Interviewer: A phenylalanine in a loop stands out on this target, archaeal elongation factor 1-beta, because so much of a small designed protein gathers around it. Here are the two chains.
Target sequence: MELNVVTTLRIMPTDPGIDLESIKEDLEEIVKQFGKIHKTEVKPVAFGLNSLEVVILLNDSKGGMEEIESRVRGLNGVGSVEVIDISRL
Starting binder, 91 residues: SRFASDRAFVRFFLRRLGRAPEREDRFTREELRALAVFMRFIRRIIRRDPRRFRDHRELRRLARRLERAARRGEFPRRAFRRFLRLLRRSQ
What surrounds that phenylalanine?

Designer: It is the target's Phe47, and the binder covers it with Arg16 and Leu17 from helix 1, Phe27 from a loop, and Glu31 and Phe38 from helix 2. Nearby, the target's Asp15-Pro16-Gly17 loop meets binder residues Arg2, Phe3, Phe9, Val37 and Phe41. At the other edge, the binder's Glu30 pairs with the target's Arg10, and its Arg33 with the target's Glu82. Every structure and binding effect we discuss is computed; nothing here has been measured.

Interviewer: Start with p.Glu31Leu/p.Arg33Tyr/p.Val37Asn/p.Phe41Asp, all in helix 2. Glu31 lies on the target's Ala46 and Phe47, Arg33 pairs with Glu82 but sits near the like-charged Arg10, Val37 covers Asp15 and Leu49, and Phe41 covers Asp15 and Pro16. Tell me if the variant compromises binding.

Designer: Yes, binding is predicted to be severely compromised, and the starting design remains the current lead. The model can't place this variant reliably, so there are no new contacts to read. Putting a negative charge at 41, beside the target's Asp15, probably hurts, but four mutations arrive together and none can be blamed alone.

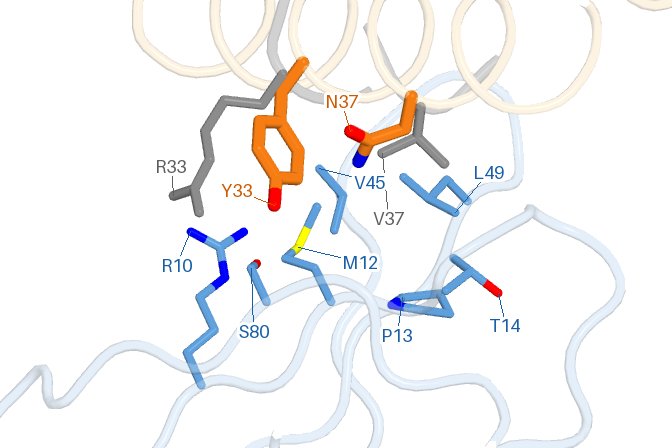
Close-up of p.Val37Asn and p.Arg33Tyr laid onto the earlier pose, old side chains gray, new ones orange, and target residues including Arg10, Val45 and Leu49 blue. Throughout, dashed lines are the polar contacts of just the one model drawn; some don't hold up in repeat predictions, and the text doesn't count them.

Interviewer: Next, p.Glu31Met/p.Arg33Ile/p.Val37Pro/p.Arg44Ile. The first three positions have the contacts you just heard, and Arg44, further along helix 2, only grazes the target's Thr14 and Asp15. Gain, loss or no change?

Designer: A large predicted loss, so the lead is unchanged. Again there is no dependable placement. Proline at 37 is a likely contributor, since it fits poorly inside a helix, though the other three mutations cloud the picture.

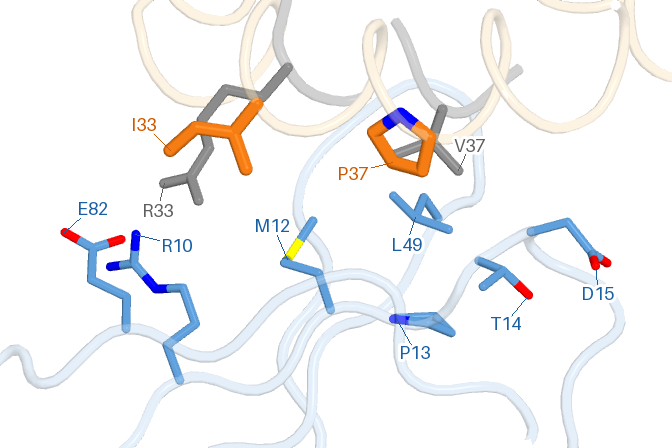
Close-up of p.Val37Pro and p.Arg33Ile, with the target's Arg10, Asp15, Leu49 and Glu82 among the residues drawn.

Interviewer: Now a single mutation, p.Glu30His. Glu30 is in helix 2 and forms a salt bridge with the target's Arg10. Does it impair binding of this binder to the target?

Designer: Yes, the model expects binding to be impaired, and the lead stays put. His30 makes only glancing contact with the target's Arg10, Val45 and Ala46. The likely reason is charge: histidine lacks the firm negative charge that glutamate offers Arg10.

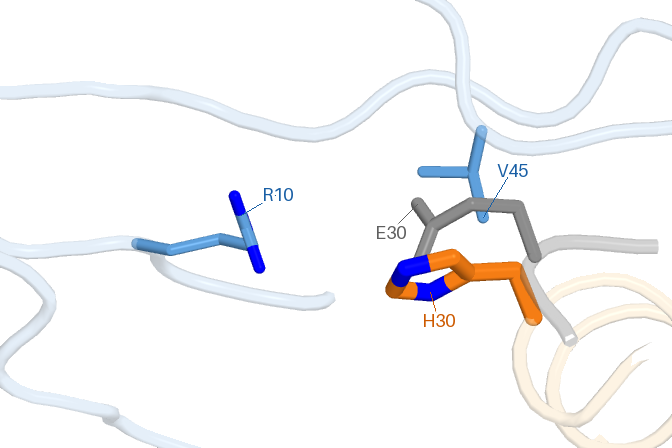
Close-up of p.Glu30His beside the target's Arg10 and Val45.

Interviewer: Over to helix 1 and p.Leu17Phe. Leu17 rests against the target's Phe47. Tell me if this mutation compromises binding.

Designer: It doesn't; binding is predicted to strengthen, and this variant becomes the current lead. Phe17 still rests on Phe47, presumably gaining from ring-to-ring contact. There is a cost elsewhere: the binder's Arg2 loses its hydrogen bonds to the backbone of Pro16 and Gly17, and its packing on Gly17.

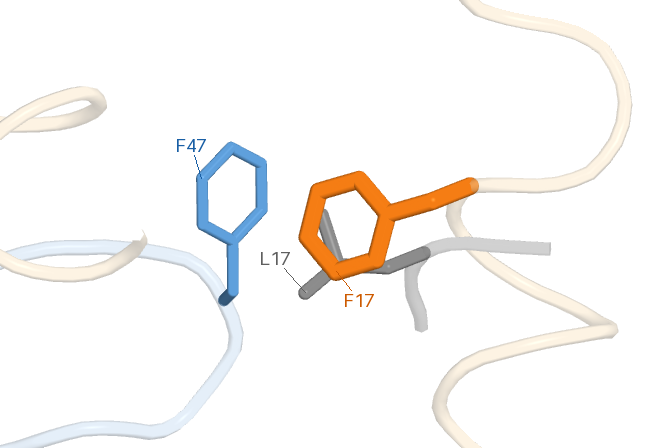
Close-up of p.Leu17Phe against the target's Phe47.

Interviewer: On that lead, p.Phe38His. Phe38, in helix 2, covers the target's Pro16, Phe47 and Leu49. Gain, loss or no change?

Designer: Loss, and a large one by prediction, so Phe38 is kept. His38 stays on Pro16 and Phe47 and its side chain hydrogen-bonds to the backbone of Phe47, but it leaves Leu49. Arg2 even recovers its contacts with Pro16 and Gly17. Less greasy cover on Leu49 may matter, yet the contacts don't account for so big a drop.

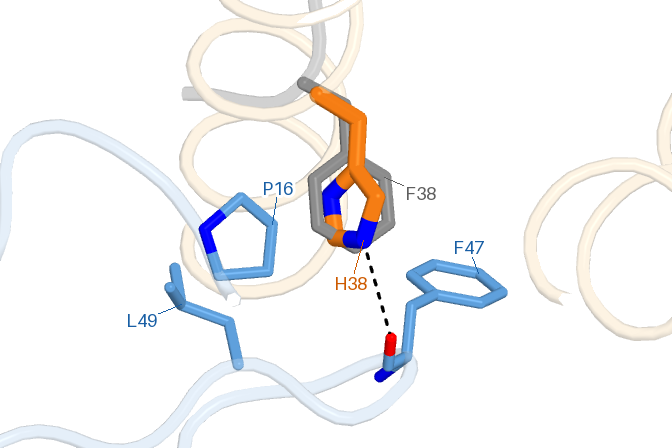
Close-up of p.Phe38His with the target's Pro16, Phe47 and Leu49.

Interviewer: Then p.Arg2Ala/p.Phe27Glu/p.Glu31Gln/p.Arg33Lys. In the current lead, Arg2 brushes the target's Phe47 and Gly48, Phe27 packs against Phe47, Glu31 covers Ala46 and Phe47, and Arg33 sits between Arg10 and its partner Glu82. Does the variant impair binding?

Designer: Yes, binding is predicted to be impaired, and none of the four is adopted. Ala2 and Glu27 hold no steady target contact, Gln31 keeps Phe47 but drops Ala46, and Lys33 preserves the pairing with Glu82. Binder Phe3 also comes off Pro16 and Gly17, while Glu30 gains Val45 and Val37 gains Asp15. Losing the aromatic ring at 27 is a plausible cause, but the set can't be separated.

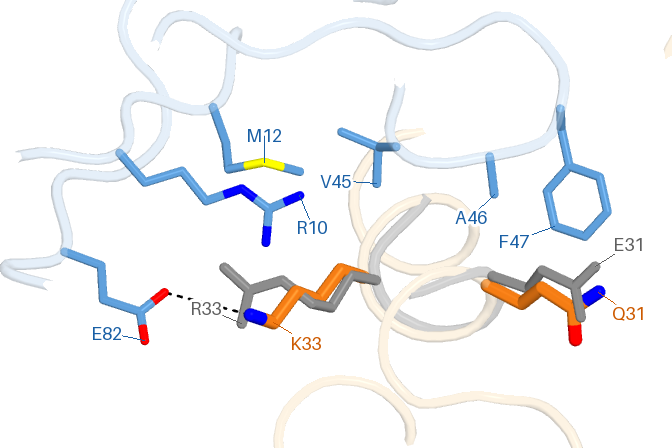
Close-up of p.Arg33Lys and p.Glu31Gln near the target's Arg10, Phe47 and Glu82.

Interviewer: Take position 33 alone: p.Arg33Leu, which removes the charge that pairs with the target's Glu82 and crowds Arg10. Tell me if it compromises binding.

Designer: No, binding is predicted to stay about the same, and the lead keeps its arginine. Leu33 just grazes Arg10 and Met12. Meanwhile the binder's Arg29 picks up a salt bridge with Glu82, which probably compensates. Arg2 also gains a hydrogen bond to the backbone of Phe47, and Glu30 packs on Val45.

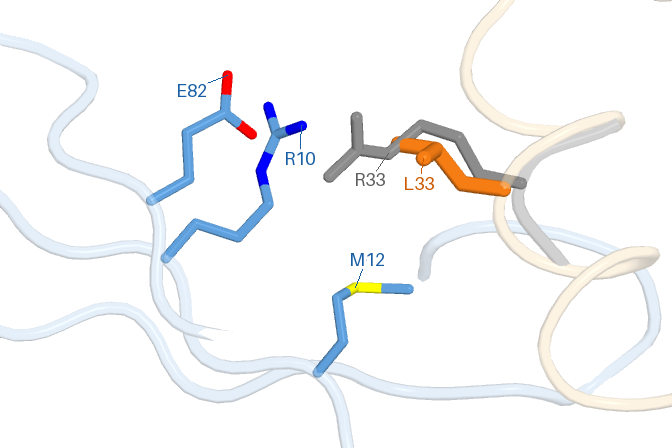
Close-up of p.Arg33Leu with the target's Arg10, Met12 and Glu82.

Interviewer: Another group in helix 2: p.Glu31Lys/p.Val37Phe/p.Phe38Tyr/p.Arg44Gln. Glu31 covers the target's Ala46 and Phe47, Val37 covers Leu49, Phe38 covers Pro16, Phe47 and Leu49, and Arg44 now hydrogen-bonds to the backbone of Thr14 and pairs with Asp15. Gain, loss or no change?

Designer: A large loss, according to the predictions; the lead holds. No believable placement emerges, so the new contacts are unknown. Neutral Gln44 can't keep the charge pairing with Asp15, which may contribute, but nothing isolates it.

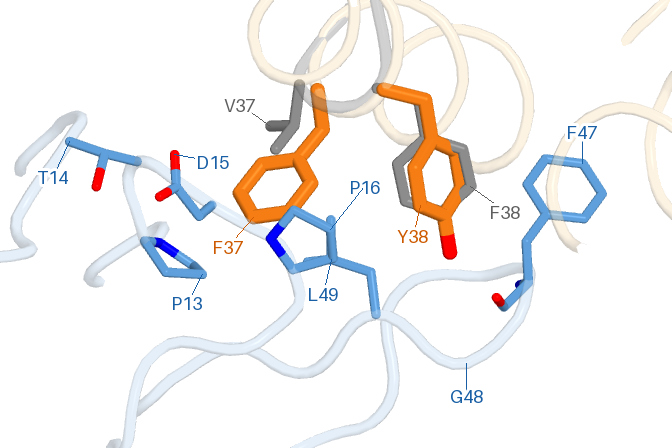
Close-up of p.Val37Phe and p.Phe38Tyr laid onto the earlier pose, with the target's Asp15, Pro16, Phe47 and Leu49 among the residues drawn.

Interviewer: What about p.Phe9Met/p.Glu30Tyr/p.Ala34Ile/p.Phe41Val? Phe9 of helix 1 rests on the target's Pro16. In helix 2, Glu30 pairs with Arg10, Ala34 touches Ala46, Phe47 and Leu49, and Phe41 covers Asp15 and Pro16. Does it impair binding?

Designer: Yes, severe impairment is predicted, and the lead is untouched. The variant's pose can't be trusted, so its contacts go unread. Tyrosine at 30 lacks the charge to pair with Arg10, a likely part of the problem, though three other mutations share the blame.

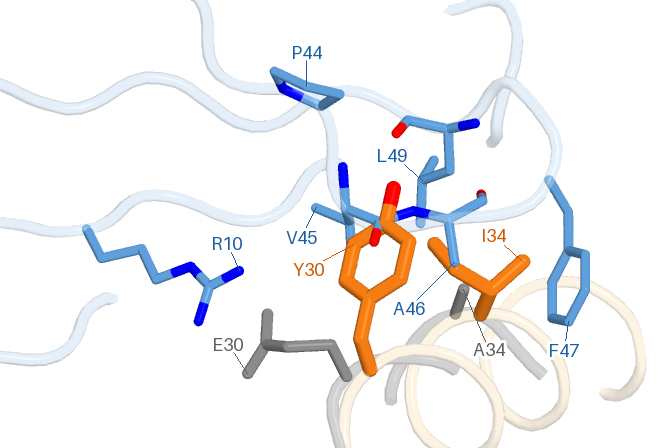
Close-up of p.Ala34Ile and p.Glu30Tyr laid onto the earlier pose, with the target's Arg10, Val45, Ala46 and Leu49 among the residues drawn.

Interviewer: Back in helix 1, p.Arg16Gln. Arg16 lies along the target's Phe47. Tell me if the mutation compromises binding.

Designer: Yes, binding is predicted to be compromised, so Arg16 remains in the lead. Gln16 still lies on Phe47, and Arg2 regains its hydrogen bonds with Pro16 and Gly17 and its packing on Gly17. On contacts alone this looks favorable, so they don't explain the loss.

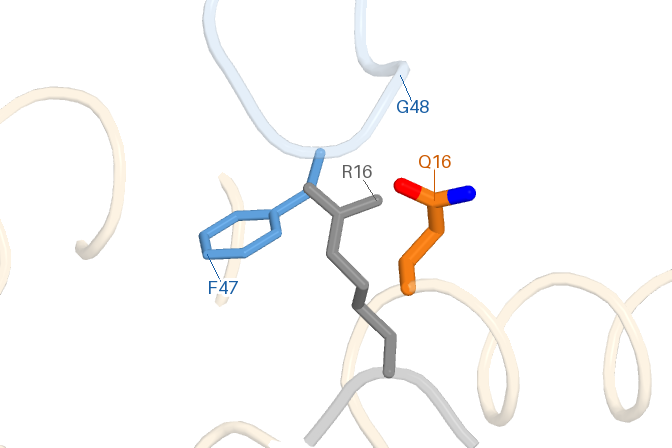
Close-up of p.Arg16Gln beside the target's Phe47 and Gly48.

Interviewer: The same mutation now comes in company: p.Arg16Gln/p.Glu30Asp/p.Leu35Ile/p.Val37Ile. Arg16 lies on the target's Phe47, Glu30 pairs with Arg10, Leu35 of helix 2 has no steady contact, and Val37 covers Leu49. Gain, loss or no change?

Designer: Gain, by prediction, and all four mutations carry forward into the new current lead. Gln16 stays on Phe47, Asp30 keeps Arg10 and adds Val45, Ile35 reaches Phe47, and Ile37 covers Asp15, Pro16 and Leu49. Arg2 again bonds with Gly17 and packs on it, and also bonds to the backbone of Gly48. Isoleucine's extra bulk at 37 may help, but the credit belongs to the group.

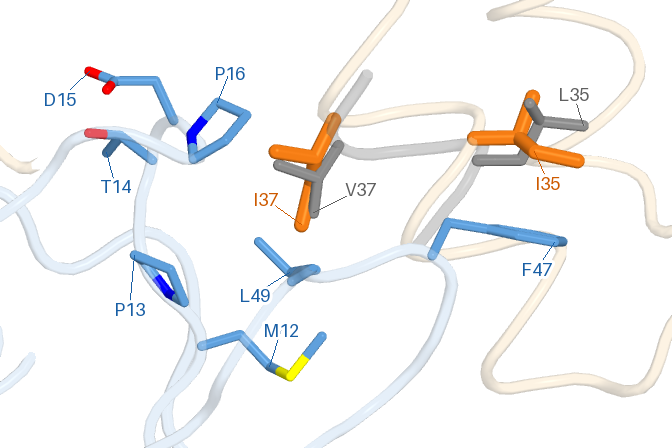
Close-up of p.Val37Ile and p.Leu35Ile, with the target's Asp15, Pro16, Phe47 and Leu49 among the residues drawn.

Interviewer: On this lead, p.Ala34Phe. Ala34 is a small helix 2 residue against the target's Ala46 and Leu49. Does the larger ring impair binding?

Designer: Yes, badly, the model suggests, and alanine stays. Phe34 touches Met12, Pro13, Val45 and Leu49, but loses Ala46, and neighboring Ile37 comes off Leu49. More contacts at 34 don't mean a better fit: the ring is probably too large for the space.

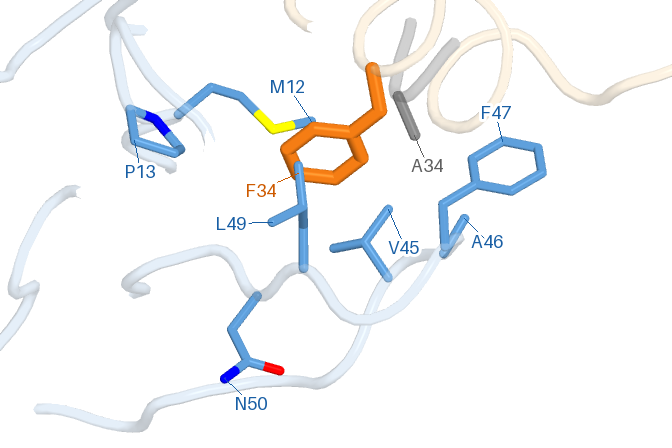
Close-up of p.Ala34Phe with the target's Met12, Val45, Ala46 and Leu49 among the residues drawn.

Interviewer: Next is p.Ser1Asp/p.Arg23Lys/p.Phe38Glu/p.Arg40Lys. Ser1 hydrogen-bonds to the backbone of the target's Gly17, Phe38 covers Pro16, Phe47 and Leu49, and Arg23 and Arg40 hold nothing steady. Tell me if the variant compromises binding.

Designer: Yes, binding is predicted to be heavily compromised, and the lead survives intact. Glu38 keeps only Phe47, Asp1 merely grazes Gly17, and Phe3 leaves Pro16. The lysines remain without steady contact. A negative charge at 38 probably suits this greasy patch poorly, although Ser1 changes too.

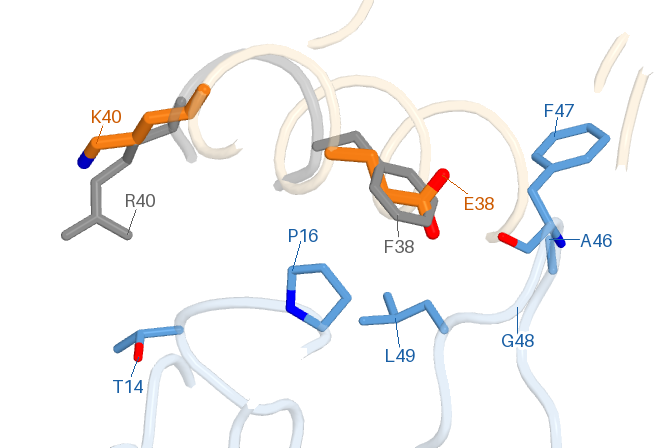
Close-up of p.Phe38Glu and p.Arg40Lys, with the target's Pro16, Phe47 and Leu49 among the residues drawn.

Interviewer: Then p.Phe38His returns, this time on the lead with Gln16, Asp30, Ile35 and Ile37. Phe38 still covers the target's Pro16, Phe47 and Leu49. Gain, loss or no change?

Designer: Gain this time, the predictions say, and His38 enters the current lead. It keeps all three contacts, including the Leu49 contact it lost before, and its side chain hydrogen-bonds to the backbone of Phe47. Gln16 adds a hydrogen bond to the backbone of Gly48. Histidine can offer both a ring and a polar group, which likely pays off only in the right surroundings.

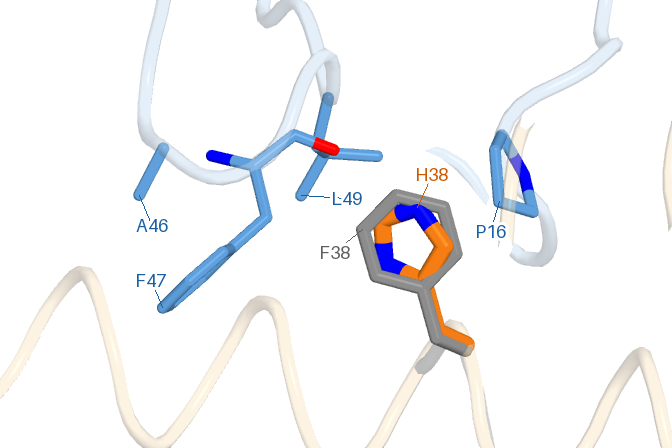
Close-up of p.Phe38His with the target's Pro16, Ala46, Phe47 and Leu49.

Interviewer: In helix 1, p.Phe12Trp. Phe12 packs against the target's Gly48. Does the mutation impair binding?

Designer: Yes, binding is expected to be impaired, and Phe12 stays in the lead. Trp12 keeps Gly48 and adds Pro16, but Phe3 loses Pro16, Gln16 loses its hydrogen bond to Gly48, and His38 comes off Phe47. The bulkier side chain probably disturbs its neighbors.

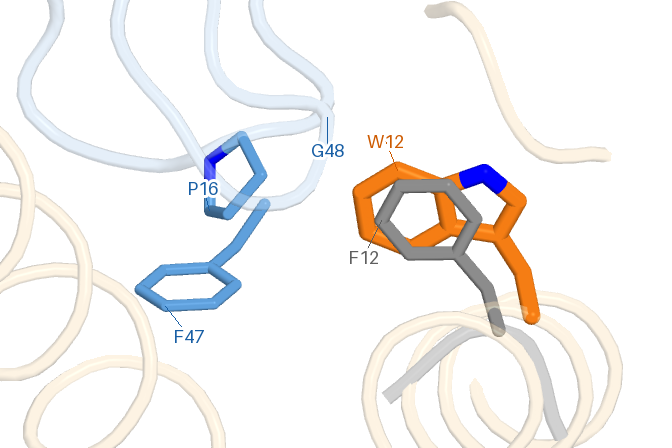
Close-up of p.Phe12Trp with the target's Pro16, Phe47 and Gly48.

Interviewer: Now p.Ala36Pro, at a helix 2 position with no steady target contact. Tell me if it compromises binding.

Designer: Yes, a compromise is predicted, and the lead keeps alanine. Pro36 touches nothing either, yet Phe3 loses Pro16, Gln16 loses Gly48, and Arg29 loses its salt bridge with Glu82. Proline tends to disrupt helices, so the damage is probably indirect.

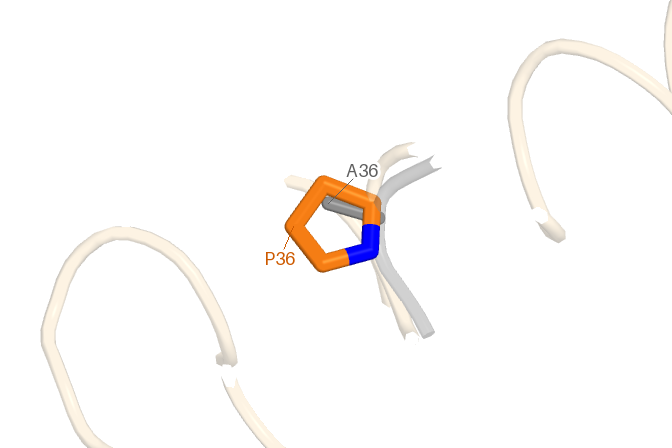
Close-up of p.Ala36Pro, with no target residue near enough to be drawn.

Interviewer: Near the start of the chain, p.Phe3Met. Phe3 sits in a loop and packs on the target's Pro16 and Gly17. Gain, loss or no change?

Designer: Loss, as modelled; phenylalanine is retained. Met3 finds no steady contact, and neighboring Arg2 gives up its hydrogen bonds with Pro16 and Gly17 and its packing on Gly17. The aromatic ring probably helps anchor this loop.

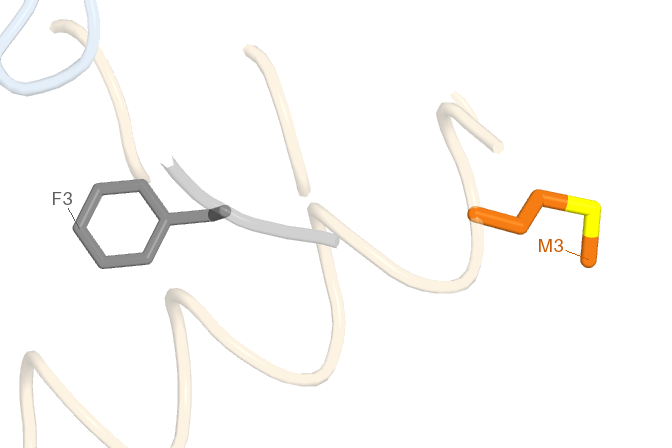
Close-up of p.Phe3Met, the old binder laid onto the new pose, with no target residue near enough to be drawn.

Interviewer: Position 30 again, with p.Asp30Gln. Asp30 pairs with the target's Arg10 and packs on Val45. Does the mutation impair binding?

Designer: Yes, impairment is predicted, and Asp30 stays. Gln30 only skims Arg10 and Val45, and Arg29 loses its partner Glu82. Glutamine is similar in character but neutral, so the missing charge is the likely reason.

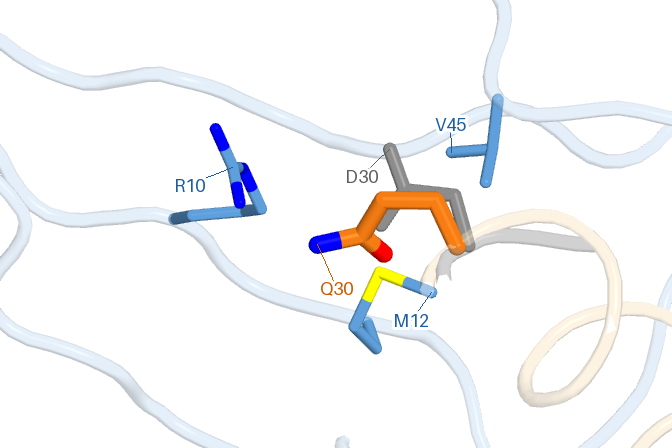
Close-up of p.Asp30Gln with the target's Arg10, Met12 and Val45.

Interviewer: And p.Phe27Tyr, in the loop between the helices, where Phe27 packs on the target's Phe47. Tell me if it compromises binding.

Designer: Yes, binding is predicted to be compromised, and the lead keeps Phe27. Tyr27 still packs on Phe47, but His38 comes away from Phe47 and Leu49. The added hydroxyl may be unwelcome in this greasy setting, though position 27's own contacts show no loss.

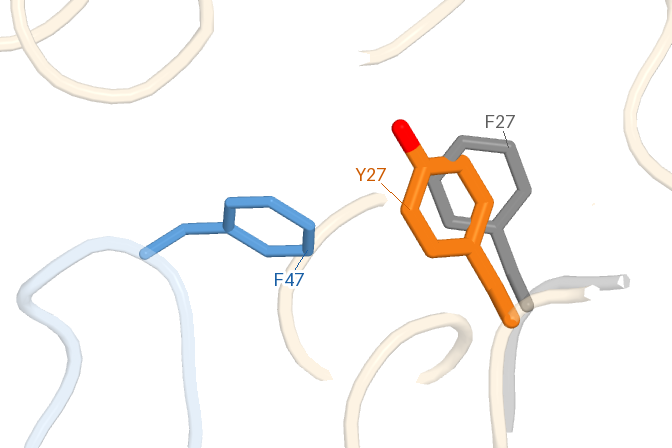
Close-up of p.Phe27Tyr against the target's Phe47.

Interviewer: So which design stands at the end?

Designer: The one carrying p.Arg16Gln/p.Leu17Phe/p.Glu30Asp/p.Leu35Ile/p.Val37Ile/p.Phe38His, predicted to bind far better than the start.
Final binder: SRFASDRAFVRFFLRQFGRAPEREDRFTRDELRAIAIHMRFIRRIIRRDPRRFRDHRELRRLARRLERAARRGEFPRRAFRRFLRLLRRSQ

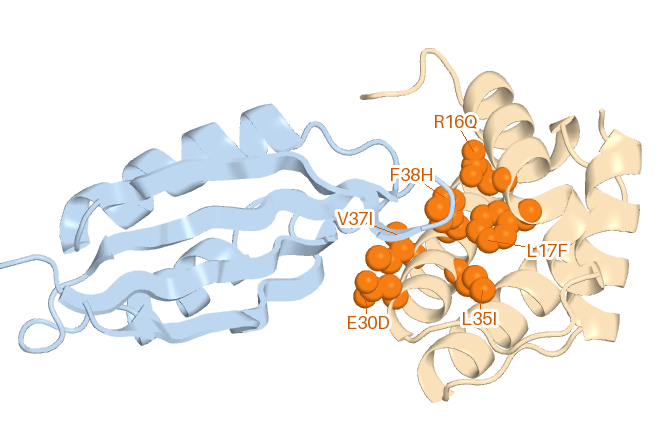
The whole final complex, target pale blue and binder pale orange, with the side chains that differ from the start shown as orange spheres.

Interviewer: What does this target want from a binder?

Designer: The predictions favor an aromatic cluster around the target's Phe47, with phenylalanine at binder positions 17 and 27. Position 38 accepts histidine only in the later surroundings, so a failed mutation can merit another try once its neighbors change. Against the Pro16 loop, they favor phenylalanine at 3 and 12; Phe9 and Phe41 also pack there, but are tested only in groups.

Position 30 wants a negative charge facing Arg10, and the neutral or weakly charged replacements all fare worse. Position 33 is more forgiving, since Arg29 can take over the pairing with Glu82. Position 34 favors small alanine. Isoleucine at 35 and 37 and glutamine at 16 succeed as a set with Asp30, so their separate worth is open, and glutamine at 16 alone loses.

What to avoid is bulk at 34, proline within helix 2, and, more tentatively, negative charge at 38 or 41. Counting contacts isn't enough either: some variants gain them and are still predicted to bind worse.